Side-chain swaps in a minibinder against NEURL4

The site on human Neuralized-like protein 4 (NEURL4) poses a problem of mixed chemistry. Built largely from loops, it sets aromatic rings and aliphatic groups beside charged side chains and exposed backbone, so a binder must cover nonpolar surface while replacing the hydrogen bonds that polar groups make with water. All structures and binding effects described here are model predictions, and experiments might show otherwise.

Target sequence: TLEFLENHGKNILLSNGNRTATRVASYNQGIVVINQPLVPQLLVQVRIDFLNRQWTSSLVLGVITCAPERLNFPASACALKRAAWLLRGRGVFHNGLKICEKFGPNLDTCPEGTILGLRLDSSGGLHLHVNGVDQGVAVPDVPQPCHALVDLYGQCEQVTIVNP

Starting binder, 83 residues: SKEDLAKKLIELYKKALELVEKGASEEEIRKLLEEVVKIAEELGDMYLIDFAKLALEEFERGDLDDLRYYIKLALMYAEELLE

Folding the sequences together gives this model.
């Protein structure tokens, strides 16, 4: 069963059998990680449940390839300096370096109810899904094993894991 | 203005890199990084605030490689504000 790991950002409260993550303070310290590594047959999906438009940036999605159970998370996913491929706004980032200026929709404008998905294809390509629609390959060759990550940053205060 | 603050941050970060490269005193570098945090907070950009605090933390830990990393990351974000 897909759940968020107990090791998460310090402003996160897990609920709903660890399938819902809520950022209960501030704008950061909201990193959560899915408990199973991505495999080609697995689509990990989260629904944006609650946004607070007080903030100007929103959630970050991505993957990490380091073991997540004991990782010390920084205040935001974009500060990860190793082993991360991230989608922020319209950009794709690898360890702080922007590797694509524009991919998929602008995550900062996704409304409540949006369902965002991550999966690997058979070649190790990382795909983004938005409301069930495959946006294509964001990262062509992600090392395995990797885990899906969500940073409940800024606007994004709650997400829930949902089945495809 | 937001632009003036972003330009000031860029200036301060570039000076911080120079001071680190030259082996300037820890107190001089710390004071500069503390000013960076204040300017980032005044600017109100959440990522710039996060990176400023991380840079100061890494400096206090003595990790100059990570300090340089967060300074360069912050420069990229600050320059995006001027576009």
């Amino acid at each position: 069963t897909l759940e968020f790991l107990e090791n998460h950002g310090k402003n996160i409260l897990l609920s709903n059998g660890n399938r819902t993550a809520t950022r209960v303070a501030s704008y950061n310290q909201g990193i959560v990680v899915i408990n199973q590594p991505l495999v080609p047959q697995l689509l990990v999906q989260v629904r944006i449940d609650f946004l607070n438009r007080q903030w100007t940036s929103s959630l970050v999605l991505g993957v990490i390839t380091c073991a997540p159970e004991r990782l010390n998370f920084p205040a935001s996913a974009c500060a990860l300096k190793r082993a991360a491929w991230l989608l922020r706004g319209r950009g794709v980032f690898h360890n702080g370096l922007k590797i694509c200026e524009k991919f998929g929709p602008n995550l900062d404008t996704c409304p409540e109810g949006t369902i965002l998905g991550l999966r690997l294809d058979s070649s190790g390509g990382l795909h983004l899904h938005v409301n069930g629609v495959d946006q294509g390959v964001a990262v062509p060759d992600v090392p395995q094993p990797c885990h899906a990550l969500v940073d409940l940053y800024g606007q994004c205060e709650q997400v829930t894991i949902v089945n495809p | 203005s937001k632009e003036d603050l972003a330009k000031k941050l860029i200036e301060l970060y570039k000076k911080a890199l120079e001071l680190v490269e030259k082996g300037a005193s820890e107190e001089e570098i710390r004071k500069l990084l503390e000013e960076v945090v204040k300017i980032a907070e005044e600017l109100g950009d959440m990522y710039l605030i996060d990176f400023a605090k991380l840079a100061l933390e890494e400096f206090e830990r003595g990790d100059l490689d990570d300090l340089r990393y967060y300074i360069k990351l912050a420069l990229m974000y600050a320059e995006e504000l001027l576009e």

The binder meets the target with its third and fourth helices. Every swap is in the binder, and each variant is made from, and compared with, the best design so far.

The first variant pairs D50W in helix 3 with E80Y in helix 4, and computed binding goes down sharply. Binder D50 starts out hydrogen-bonded to target Y27, N28 and Y153, while binder E80 forms salt bridges with target R88 and K98. With aromatic rings replacing both carboxylates, the binder cannot be placed reliably. Lost polar pairing is a plausible cause, though neither swap is tested alone.

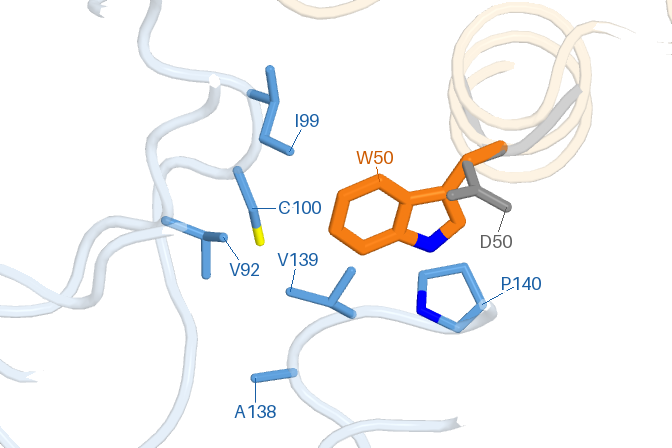
D50W near target V92, I99 and V139, with the earlier binder overlaid on the new pose, the old side chain gray, the new one orange and target residues blue. Each close-up shows one of several predicted models, with close polar atoms joined by dashes; the text goes by what most predictions agree on, which may be fewer bonds.

With E42K and L43S in helix 2, the design ranks higher, and both swaps are carried forward. Neither position holds a lasting contact with the target, before or after. Nearby, the backbone of binder M46 gains a hydrogen bond to target T56, and binder Y47 trades packing against target C78 for S57. The benefit may therefore be indirect, through the seating of helix 3.

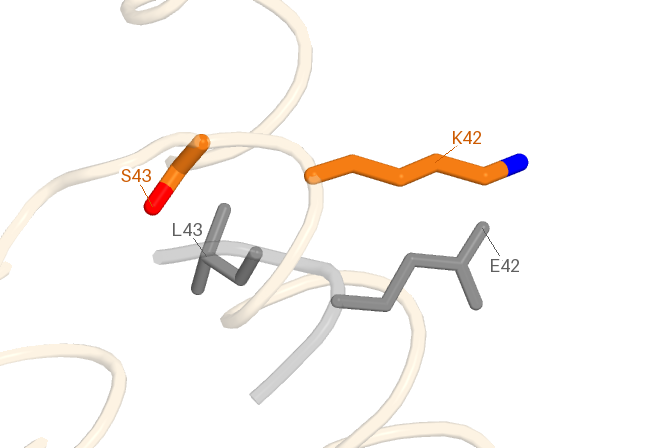
E42K and L43S, with no target residue near enough to draw.

Combining M46A and Y47F in helix 3 with D66I in helix 4 is strongly disfavored by the calculation. Beforehand, binder M46 lies against target Y27, W55 and Y153, binder Y47 against target S57, R88 and Y153, and binder D66 pairs with target K81. The swaps remove nonpolar bulk, a hydroxyl and a charge at once. No dependable binding geometry emerges, and any of these losses could be responsible.

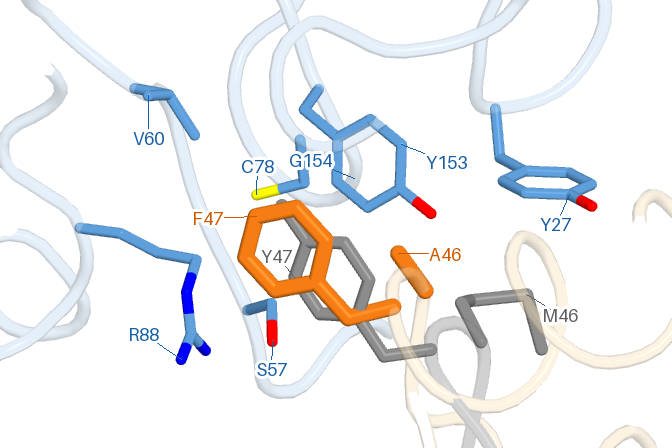
Y47F and M46A beside target Y27, S57, R88 and Y153.

The next variant reverts helix 2 through K42E and S43L and adds M46L, F51Y and Y77W. Computed binding goes up, making this the best design so far. Binder L46 keeps methionine's three aromatic partners, and its backbone bonds to target Y153 as well as T56. Binder Y51 still rests on target C78, while its new hydroxyl reaches target R88. In helix 4, W77 only grazes target S57 and R88, giving up tyrosine's hydrogen bond to S57. The added helix 3 bonds are an appealing explanation, but the whole binder shifts, and credit cannot be divided among the five swaps.

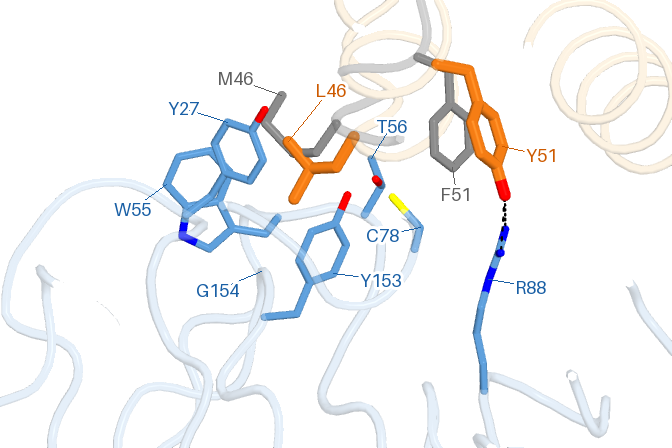
M46L and F51Y among target Y27, W55, C78, R88 and Y153.

Reintroducing E42K and L43S, now with E79K in helix 4, leaves the ranking about level, and the variant is set aside. None of these positions steadily touches the target. The earlier advantage of the helix 2 pair may depend on the surrounding sequence.

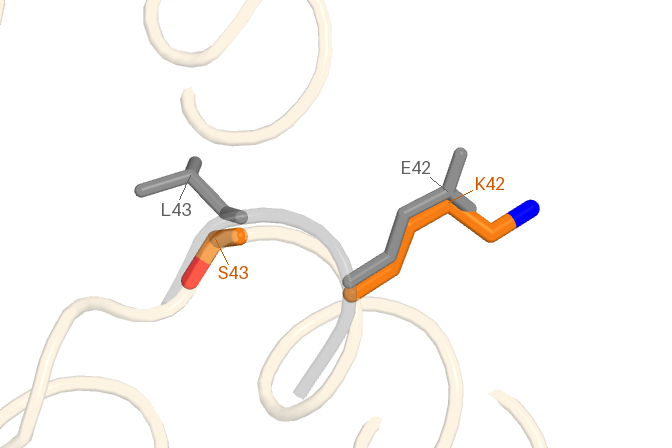
E42K and L43S, with no target residue in drawing range.

E83K, at the binder's C-terminus, makes little difference to computed binding and is not kept. Neither side chain engages the target, and new packing of binder L73 and M76 against target L97 brings no evident advantage.

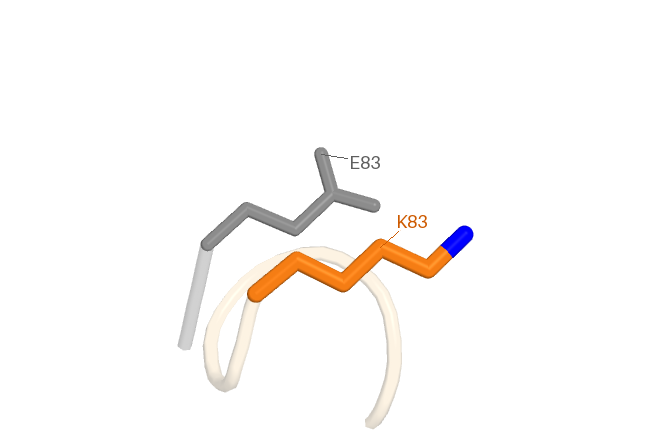
E83K, shown without any nearby target residue.

L46I alone ranks about the same, so leucine stays. Isoleucine covers the same target rings, Y27, W55 and Y153, adds contact with target S57 and preserves both backbone hydrogen bonds. This aromatic patch appears to accept either branched hydrocarbon.

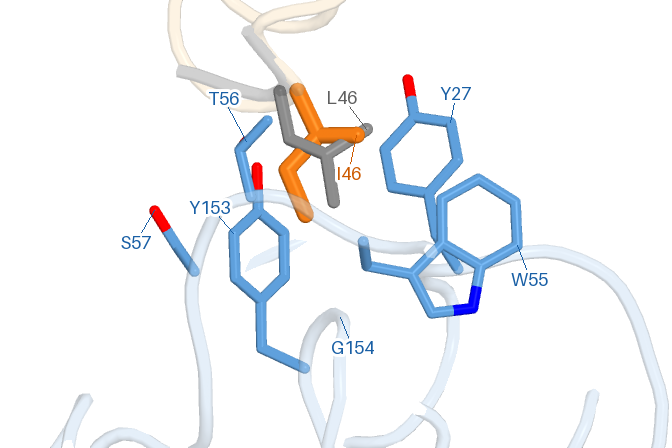
L46I with target Y27, W55, T56, S57 and Y153.

Under E41K and E42Q in helix 2, together with E79K, computed binding goes down slightly. All three lack steady target contacts. Elsewhere, binder Y69 moves its hydrogen bond from the backbone of target N95 to that of G96, and binder D50 loses contact with target C78. These changes do not clearly explain the decline.

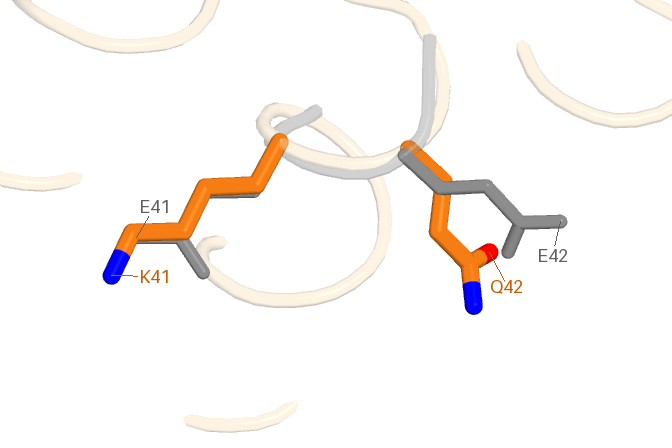
E41K and E42Q, with no target residue close enough to show.

E42Q with W77Y is favored by the calculation and becomes the best design so far. Binder Q42 has no stable target partner, and the restored Y77 only brushes target S57 and R88, as tryptophan does. The contacts reveal neither the reason for the gain nor which swap supplies it.

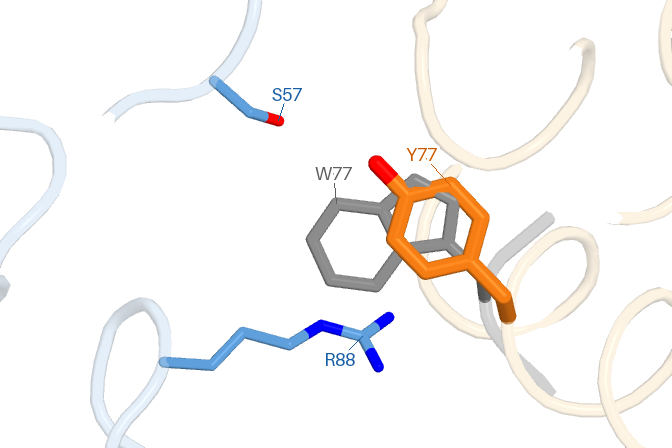
W77Y near target S57 and R88.

A variant carrying Q42E, L54I and M76Q ranks lower. In helix 3, binder L54 sits against target A79, which isoleucine scarcely reaches. In helix 4, Q76 brings a polar side chain into faint contact with nonpolar target L97. Looser packing or that mismatch could matter, as could the restored charge at binder position 42.

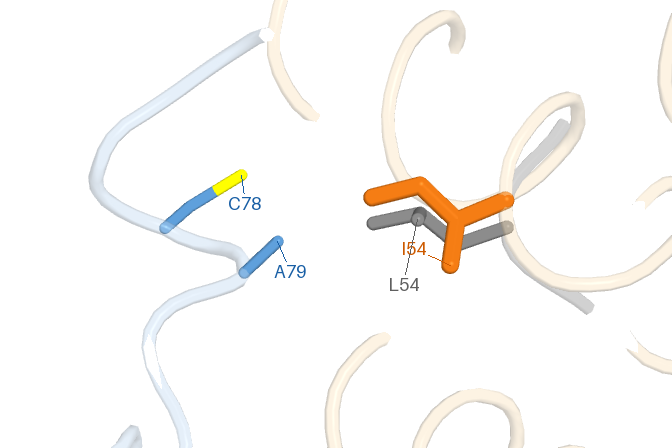
L54I beside target C78 and A79.

Computed binding goes up slightly with M76L and E79K, and both are retained. Binder L76 lightly touches target L97, where methionine has no steady contact, and binder L73 now packs against L97 too. Binder K79 finds no lasting partner. Better coverage of the target leucine may account for the small gain, although the swaps are not separated.

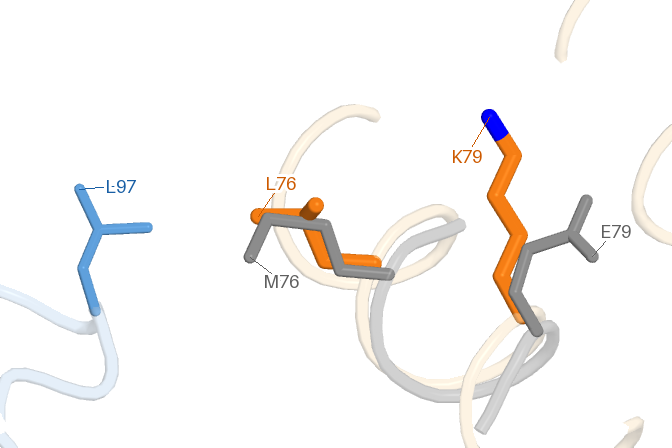
M76L and E79K, shown with target L97.

G44L, D50F and Y69N together rank far lower. Before the swaps, binder G44, in the loop leading to helix 3, skims target T56; binder D50 hydrogen-bonds to target Y27, S76 and Y153; and binder Y69, in helix 4, lies on target K81 while bonding to the backbone of target N95. Afterward, the binder's placement is uncertain. A strained loop, lost carboxylate bonds or asparagine's shorter reach might each contribute.

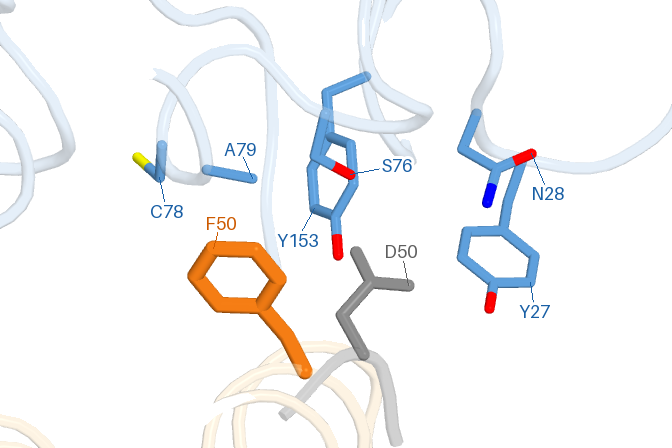
D50F among target Y27, N28, S76 and Y153.

The calculation is largely indifferent to Q42K, L43T and L73M, which are not adopted. The helix 2 positions still have no steady partners. Binder M73 keeps leucine's contact with target L97 but loses target G96, while binder Y69 gains contact with both, perhaps compensating. Binder Y47 also loses its hydrogen bond to target R88.

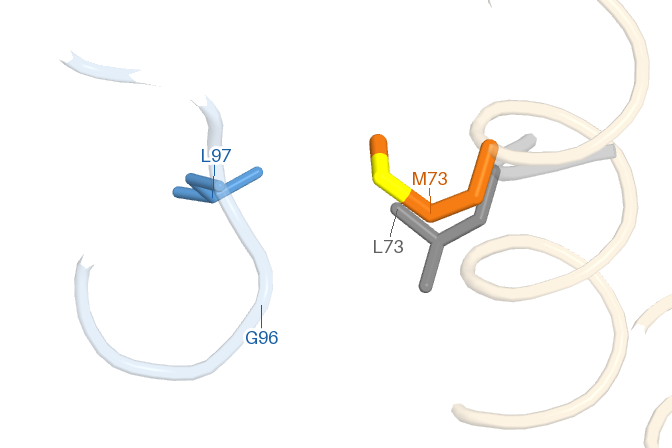
L73M next to target G96 and L97.

With D50T alone, computed binding goes down. Aspartate bonds to target Y27, S76 and Y153 and lies against both rings, whereas threonine retains only the hydrogen bond to Y153. Because this swap is isolated, it suggests directly that a carboxylate, able to accept several hydrogen bonds, suits this cluster of donors better than a single hydroxyl does.

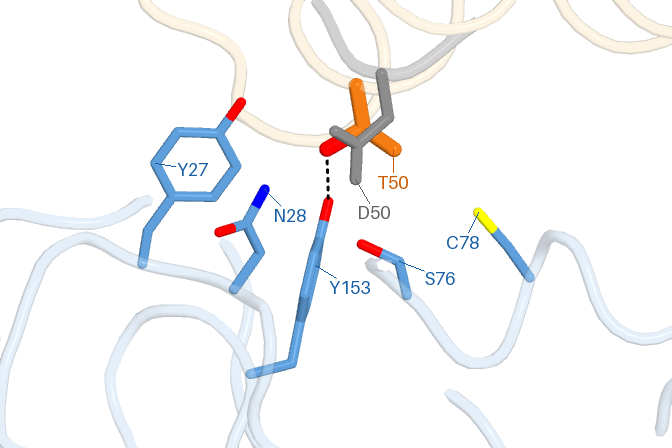
D50T with target Y27, N28, S76 and Y153.

Q42K, L43T and E83K leave computed binding essentially unchanged and are not carried forward. None of these positions makes a persistent target contact in either form, which is consistent with the flat result.

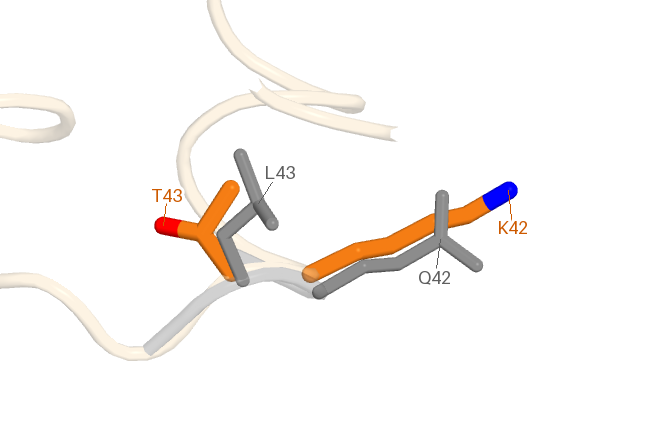
Q42K and L43T, with no target residue near enough to appear.

The best design overall is the variant that introduces M76L and E79K. It also carries E42Q, M46L and F51Y, ranks far higher than the starting binder and has a confidently predicted interface.

Final sequence: SKEDLAKKLIELYKKALELVEKGASEEEIRKLLEEVVKIAEQLGDLYLIDYAKLALEEFERGDLDDLRYYIKLALLYAKELLE

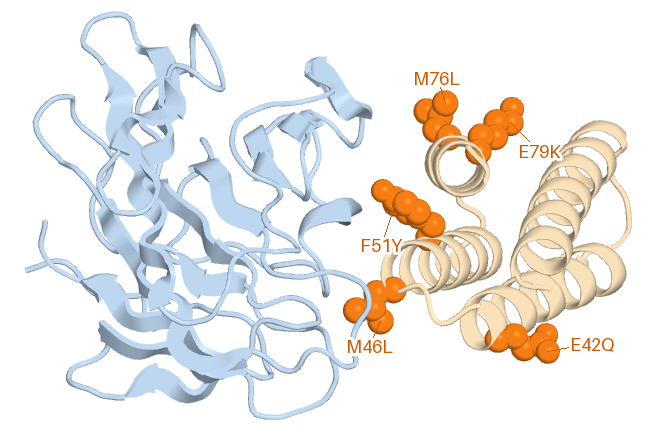
The whole final complex, with the target pale blue, the binder pale orange and side chains that differ from the start as orange spheres.

Against this target, the predictions favor a helix 3 that combines nonpolar packing with hydrogen bonding. Binder position 46 takes leucine or isoleucine against target Y27, W55 and Y153, and position 50 prefers aspartate among target Y27, S76 and Y153. Less directly supported are binder tyrosines 47 and 51, which contact target C78 and bond to R88, and binder L54 on target A79. In helix 4, the favored design sets acidic D66 and E80 opposite target K81 and K98, tyrosines 69 and 70 against target K81 and A79, and leucines 73 and 76 near target L97, though none of these is tested singly.

The predictions disfavor threonine at binder position 50, and far more strongly the combinations that put an aromatic ring there or that shrink position 46 while removing the Y47 hydroxyl and D66 charge. Adding lysines away from the interface gives no consistent gain in computed binding.